The site on this bacterial SH3 domain from Anaerostipes hadrus is mostly aliphatic, with leucine and isoleucine side chains spread over strands and loops and a few polar groups among them. A binder has to cover that greasy surface while leaving any buried polar atom with a hydrogen-bond partner. Here the binder is a 113-residue nanobody. All structures and binding outcomes below are computed predictions, untested by experiment.

Target sequence: MKATVCNCEKLCVRANPSKDSNVLTIIDVDTVLECELGESTDWCSITKINGIPAIGYCMSRYLKTDESNNRKEVKHG

Starting nanobody: DVQLVESGGGLVQPGGSLRLSCAASESIFSKYAMAWYRQGPGEQRELVAVIKNDGGTNYADSVKGRFTISRDNAKNMVYLLMSNLRPEDTAVYYCNRFAVGPWGQGTQVTVSS

Computed backbone of the complex, before any changes:
Amino acid sequence: MKATVCNCEKLCVRANPSKDSNVLTIIDVDTVLECELGESTDWCSITKINGIPAIGYCMSRYLKTDESNNRKEVKHG
Amino acid sequence: DVQLVESGGGLVQPGGSLRLSCAASESIFSKYAMAWYRQGPGEQRELVAVIKNDGGTNYADSVKGRFTISRDNAKNMVYLLMSNLRPEDTAVYYCNRFAVGPWGQGTQVTVSS
Repeated sequence: MKATVCNCEKLCVRANPSKDSNVLTIIDVDTVLECELGESTDWCSITKINGIPAIGYCMSRYLKTDESNNRKEVKHG
Repeated sequence: DVQLVESGGGLVQPGGSLRLSCAASESIFSKYAMAWYRQGPGEQRELVAVIKNDGGTNYADSVKGRFTISRDNAKNMVYLLMSNLRPEDTAVYYCNRFAVGPWGQGTQVTVSS
């Protein structure tokens, strides 16, 4: 899904879904990502940054998507 | 701004090996992950390999087991050792900090019999 960085000036892209993991890079507000939510809804798994393939994780709270409020749609737990 | 210079490309037969090098003008490599990308004719750039500042690595499935990324932080160098090369590895190869500009000119790798 596409997402846009919001609610911060800069956002860390991290190696693992943890605030203690290595920072791979830093991206600015309004950067467009493609990403996937995992079972944990706190972190998104990045597949592209500005249309360029990438990997890493960033916190979902700093992203807005077309369906960014779809946490309740994960019914299986 | 960081300047990036890729080198080590060339023409090689299938099954051959090459080592690519990436030089940076500053020591920012030690703070962030570095990656190798490639772009074939008429294609978008794709991520090939990542090395983190602690030495951990990640590879695209298409190159896993054949390519090895490494770094020498004292020399501000990142390397990509490519083994068992195939025609589909033909591309311009770039190093970068996860598509965060600027980009270098790249180095051409051509795998052809």

Numbering runs sequentially along each chain, without an antibody scheme. In the starting model, the nanobody's Tyr32 and Ala33 in CDR1 lie along the target strand from Leu24 to Ile26. From CDR2, Lys52, Asn53 and Asn58 meet target Leu24, Asn22 and Ile55, respectively. Phe98 in CDR3 spans the strand and a loop, while Ala99 and framework residues Tyr37 and Trp103 gather around target Ile52. Every change is in the nanobody, and each mutant is built on and compared with the reference, meaning the best design so far.

Phe98Trp enlarges the CDR3 ring that rests on target Leu24, Thr25 and Ile55. Predicted affinity is diminished against the reference, which is still the starting design. The mutant cannot be placed reliably on the target, so there are no new contacts to read, but the indole may be too bulky for this space.

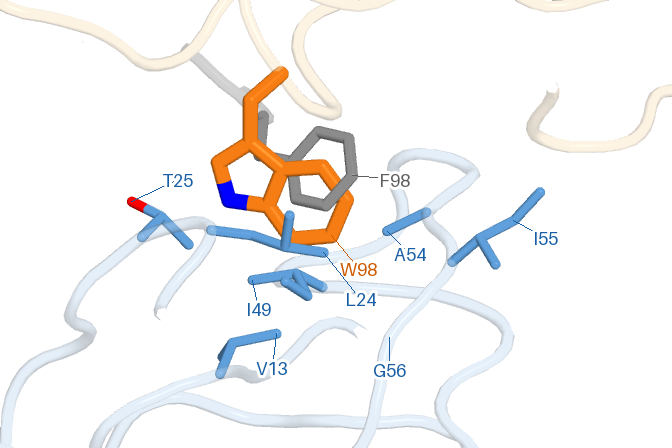
Phe98Trp is shown with the old side chain in gray, the new one in orange and target residues, including Leu24, Thr25 and Ile55, in blue. In every panel, a dashed line is a polar contact in that particular model; the discussion ignores those that don't recur across predictions.

Ala33Ser adds a hydroxyl to the CDR1 residue that sits against target Leu24 and shares a main-chain hydrogen bond with it. The calculations indicate that this disfavors complex formation, and no dependable binding geometry emerges. Serine could make the same backbone bond, so I suspect the cost lies in pressing a polar group against leucine.

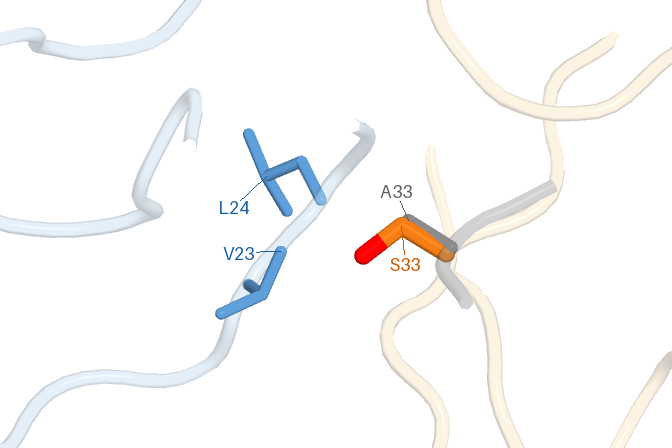
Ala33Ser is overlaid on the earlier design's pose, beside target Val23 and Leu24.

Asp54Asn removes a negative charge from a CDR2 residue that only grazes target Asn22. Predicted affinity comes out flat, and the reference stays. The asparagine is just as peripheral, which suggests that charge matters little here.

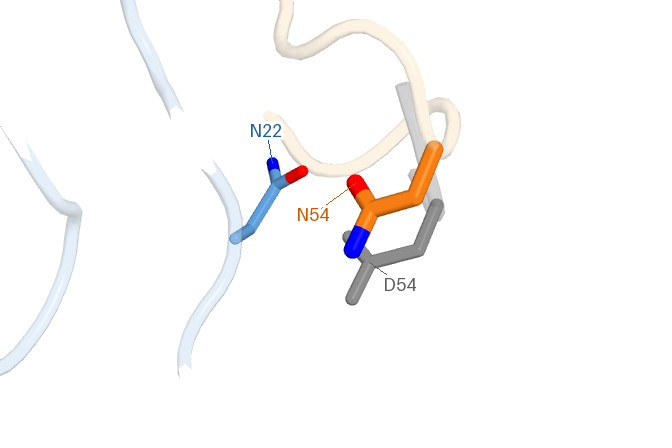
Asp54Asn is shown near target Asn22.

Phe98Ile puts a branched aliphatic chain in place of the ring contacting target Leu24, Thr25 and Ile55. The effect on modelled binding is favorable, and this mutant becomes the reference. Ile98 keeps target Leu24 and trades the other contacts for Ala54. Nearby, the nanobody's Tyr32 now reaches target Leu24, and its Arg97 hydrogen bonds to target Thr25. A smaller side chain may let its neighbors settle closer to the strand.

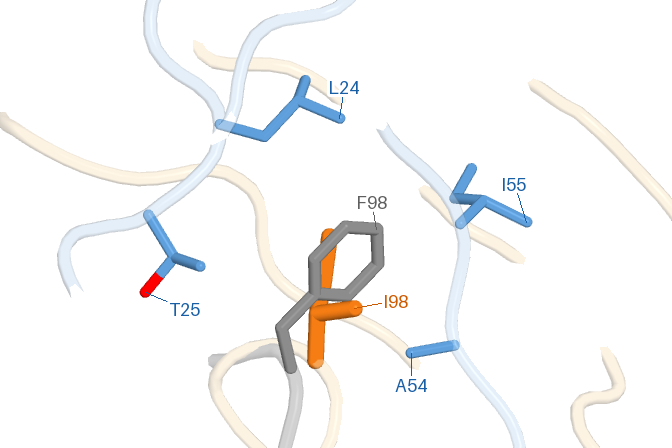
Phe98Ile is shown among target Leu24, Thr25, Ala54 and Ile55.

Tyr32Asp substitutes a short carboxylate for the CDR1 ring now lying across target Leu24, Thr25 and Ile26. Expected affinity falls far below that of the reference, and the model finds no convincing placement. Aspartate probably covers too little of the strand and is costly to strip of water.

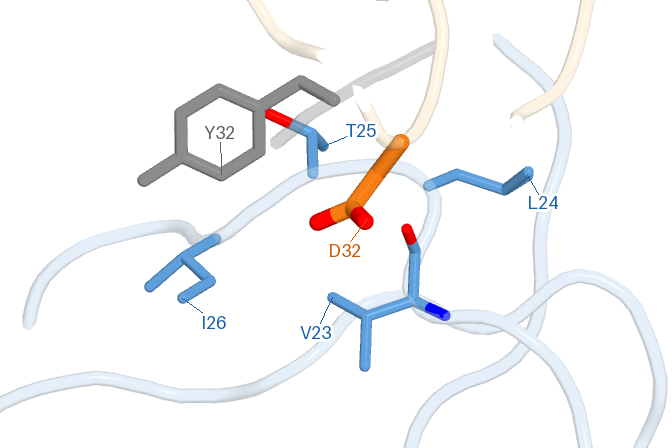
Tyr32Asp is overlaid on the earlier design's pose, along target Val23 through Ile26.

Asp54Asn/Ile98Leu combines the amide near target Asn22 with a shifted branch point in the side chain touching target Leu24 and Ala54. The calculations indicate that the pair favors complex formation, and both changes enter the reference. Leu98 contacts target Leu24 and Ile55, while Asn54 remains marginal. The nanobody's Val100 picks up target Ile49, and its Tyr32 lets go of Leu24. The earlier neutrality of Asp54Asn points toward leucine's shape as the cause, although Ile98Leu is not tested alone.

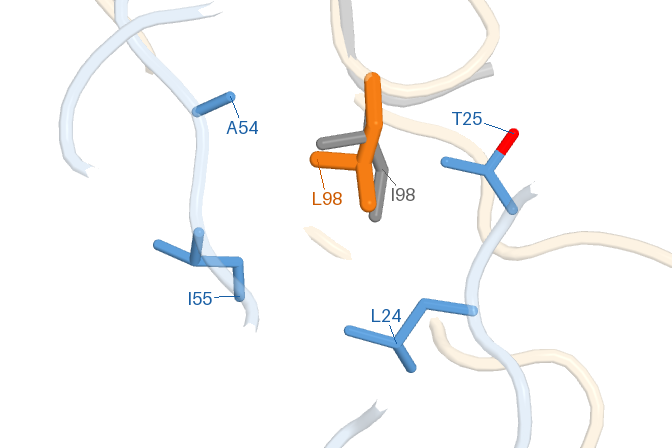
Ile98Leu is shown with target Leu24, Thr25, Ala54 and Ile55.

Asn54Thr/Leu98Ile alters the same positions, one skimming target Asn22 and the other resting on target Leu24 and Ile55. Predicted affinity goes down. Thr54 still hardly meets the target, and Ile98 holds only target Ala54. Poorer packing at 98 is a plausible explanation, but a contribution from the threonine cannot be excluded.

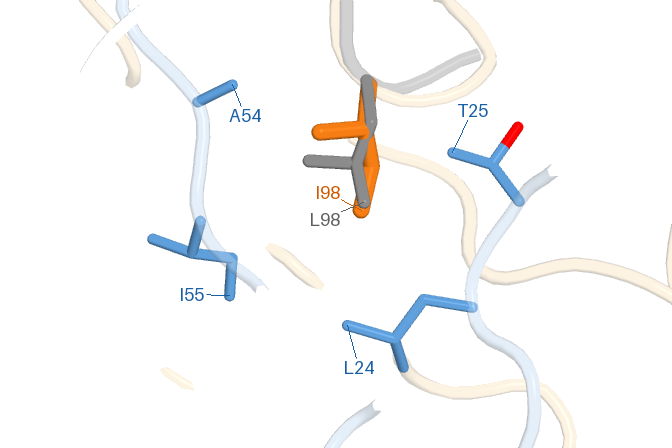
Leu98Ile is shown with target Leu24, Thr25, Ala54 and Ile55.

Ala33Trp/Ala99Leu enlarges both the alanine bonded to target Leu24 and the CDR3 alanine against target Ile52. The effect on computed binding is severely detrimental, leaving no trustworthy arrangement of the complex. Crowding seems likely, though either change or both could be responsible.

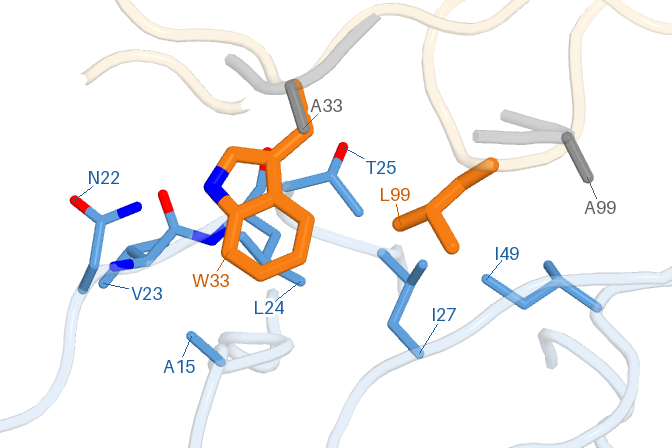
Ala33Trp/Ala99Leu is overlaid on the earlier design's pose, with target residues including Leu24, Thr25, Ile27 and Ile49.

Val100Leu lengthens the CDR3 side chain that touches target Ile49. Predicted affinity is lower than the reference's. Leu100 lies on target Thr25 and Ile27 instead, and the nanobody's Tyr32 and Leu47 gain target Leu24 and Pro53, respectively. Meanwhile its Asn53 loses the hydrogen bond to target Asn22, and its Leu98 comes off Ile55. The longer chain seems to shift the interface, with the new contacts failing to repay those lost.

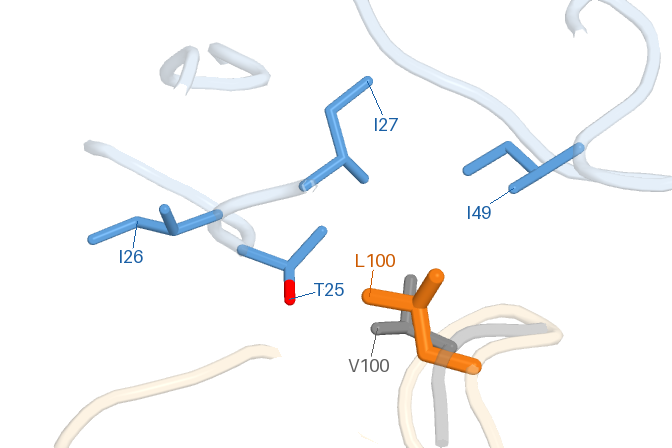
Val100Leu is shown with target Thr25, Ile26, Ile27 and Ile49.

Leu98Asn places an amide of similar size where leucine meets target Leu24 and Ile55. The calculations indicate that this strongly disfavors complex formation. Asn98 contacts target Thr25 and Ala54 and hydrogen bonds to the Ile55 backbone, while the nanobody's Tyr32 regains target Leu24. The new bond presumably just replaces one to water, which is poor compensation for losing hydrophobic packing.

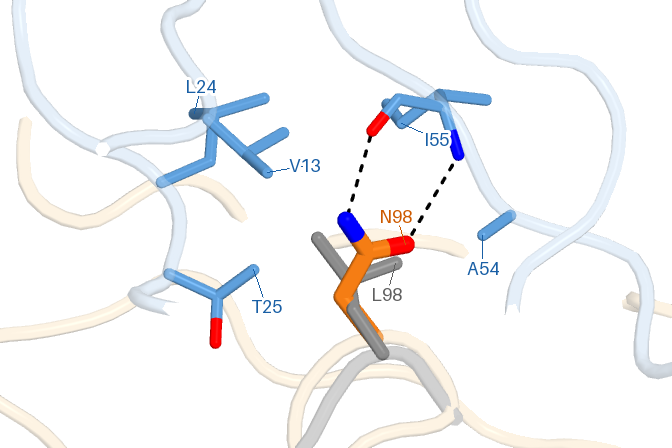
Leu98Asn is shown with target Val13, Leu24, Thr25, Ala54 and Ile55.

Val100Met exchanges the compact valine on target Ile49 for a long, flexible thioether. Modelled affinity drops. Met100 goes to target Ile27, the nanobody's Leu47 gains target Pro53, and its Leu98 trades target Ile55 for Thr25. As with leucine at 100, the extra length appears to pull CDR3 off Ile49 and Ile55.

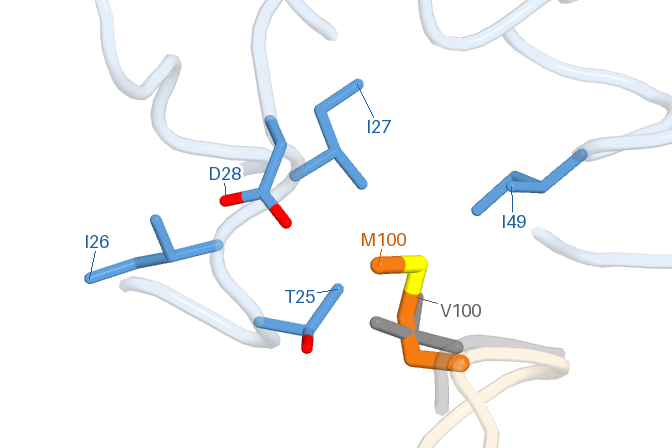
Val100Met is shown with target Thr25 through Asp28 and Ile49.

Ala33Phe adds a phenyl ring where the nanobody's backbone pairs with target Leu24. The predicted effect on binding is highly detrimental, and the complex has no well-defined geometry. Hydrophobicity alone seems insufficient here, probably because a ring holds the two backbones apart.

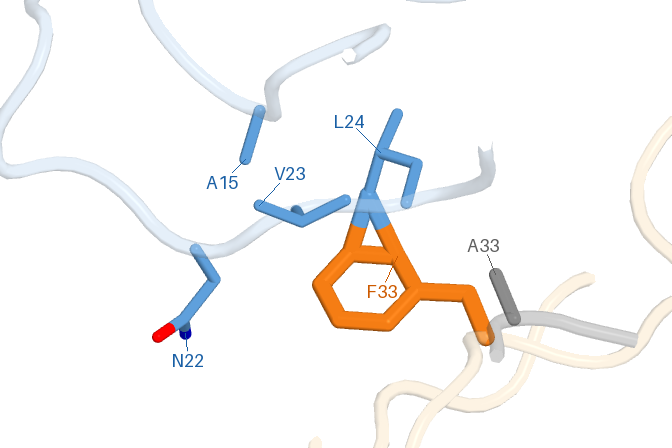
Ala33Phe is shown with target Ala15, Asn22, Val23 and Leu24.

Ala33Val/Leu98Trp adds bulk at two positions that touch target Leu24, the second also reaching Ile55. Expected affinity is greatly diminished against the reference, with no reliable docking of the nanobody. This echoes the earlier trouble with larger residues at both positions, but their shares cannot be separated.

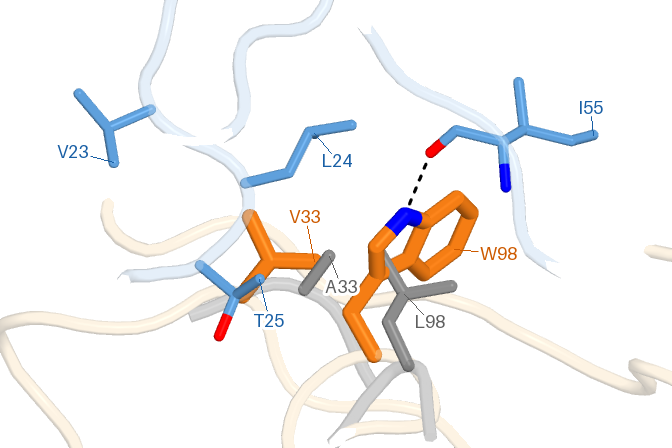
Ala33Val/Leu98Trp is shown with target Val23, Leu24, Thr25 and Ile55.

Asn53Ala removes a CDR2 amide that, in the reference, hydrogen bonds to target Asn22 and the backbone of Val23. The calculations indicate that this is about neutral for complex formation, so Asn53 stays. Ala53 makes no persistent contact, while the nanobody's Tyr32 picks up target Leu24. These loop hydrogen bonds may be worth little more than bonds to water, or the added packing may offset their loss.

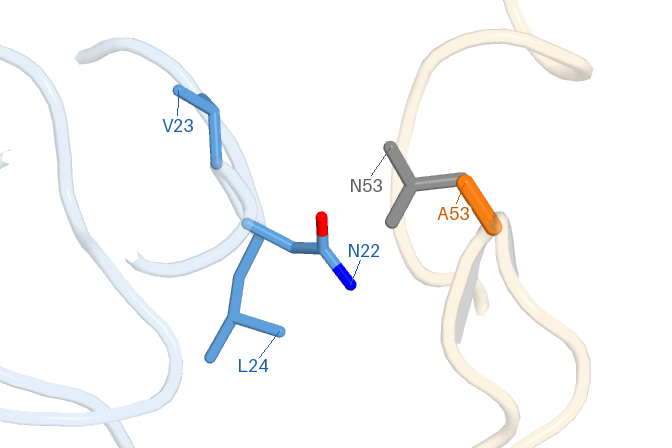
Asn53Ala is shown with target Asn22, Val23 and Leu24.

Lys52Ala cuts back the long, charged CDR2 side chain leaning on target Leu24. Predicted affinity goes up, and this mutant becomes the reference. Ala52 only brushes target Asn22 and Leu24, and the nanobody's Asn53 loses its bond to the target Val23 backbone. The contacts do not explain the gain, though removing a charge from beside a hydrophobic patch might.

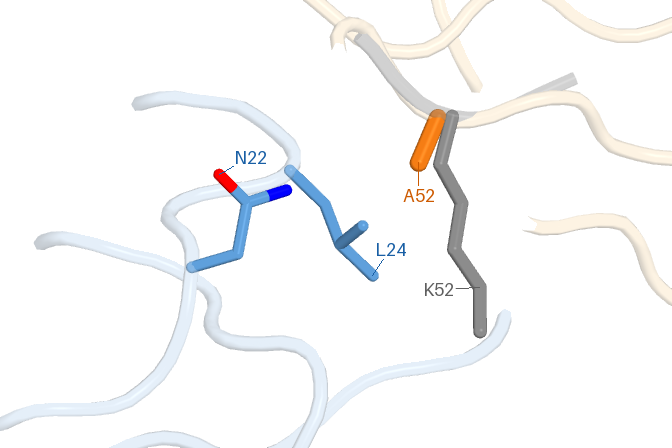
Lys52Ala is shown with target Asn22 and Leu24.

Ala33Gly/Leu98Gly strips away the methyl on target Leu24 and the leucine now touching target Leu24, Ala54 and Ile55. The effect on modelled binding is sharply detrimental, and no credible complex forms. Lost packing and a looser backbone could each contribute, at either position.

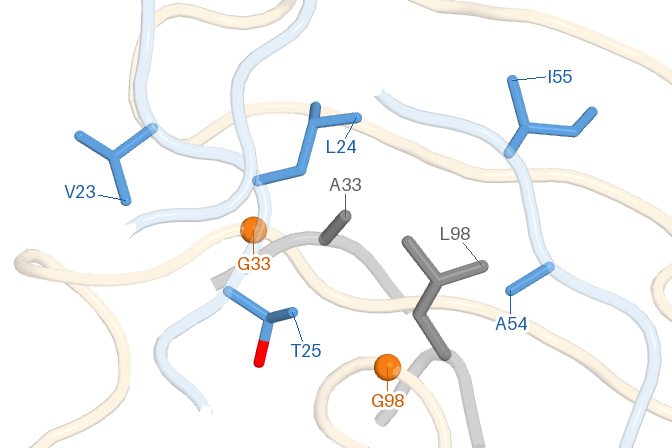
Ala33Gly/Leu98Gly is shown with target Val23, Leu24, Thr25, Ala54 and Ile55.

Ala33Pro closes a ring onto the backbone of the residue paired with target Leu24. Predicted affinity is far below the reference's, and the nanobody's placement is uncertain. Proline has no amide hydrogen and restricts the main chain, either of which could disrupt the pairing.

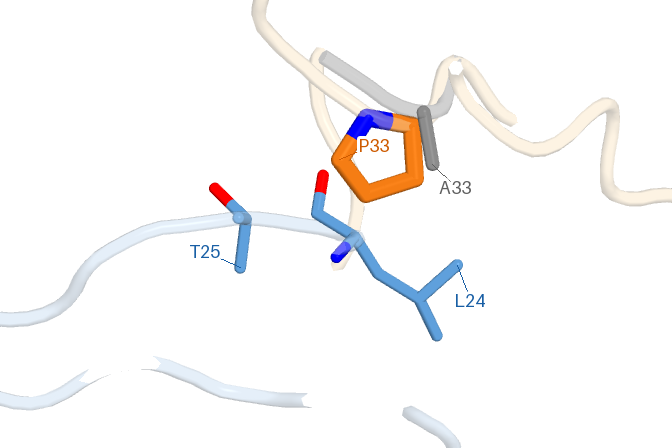
Ala33Pro is overlaid on the earlier design's pose, beside target Leu24 and Thr25.

The best design overall carries Lys52Ala/Asp54Asn/Phe98Leu. It is predicted to bind far better than the start, and its interface is modelled with confidence.

Final nanobody: DVQLVESGGGLVQPGGSLRLSCAASESIFSKYAMAWYRQGPGEQRELVAVIANNGGTNYADSVKGRFTISRDNAKNMVYLLMSNLRPEDTAVYYCNRLAVGPWGQGTQVTVSS

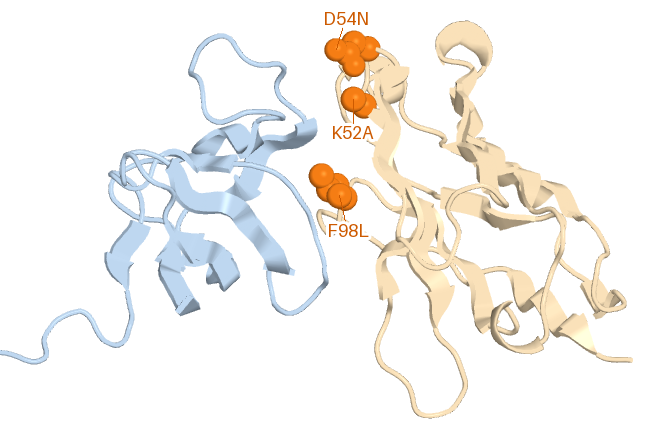
The whole final complex is shown with the target in pale blue, the nanobody in pale orange and the side chains that differ from the start as orange spheres.

The predictions favor a binder that fits closely against the target's Leu24 to Ile26 strand and covers the adjoining hydrophobic residues with moderately sized side chains. On the nanobody, that means alanine at 33 for the backbone pairing with target Leu24, tyrosine at 32 over Thr25 and Ile26, leucine at 98 bridging Leu24, Ala54 and Ile55, and compact valine at 100 on Ile49. In the final model, the nanobody's Arg97 also hydrogen bonds to target Thr25 and the Ile26 backbone. Its Tyr37, Ala99 and Trp103 surround target Ile52, with Tyr37 bonding to the Pro53 backbone, while its Leu47 covers target Ala54 and its Val50 and Asn58 meet Ile55. None of these supporting positions is varied alone, so their preferences remain open.

In CDR2, the predictions prefer alanine to lysine at 52 and are largely indifferent to the single changes at 53 and 54. They argue against a polar, bulky or proline residue at 33, aspartate at 32, tryptophan or asparagine at 98, and longer chains at 100. On this surface, well-fitted nonpolar packing is expected to count for more than an extra side-chain hydrogen bond.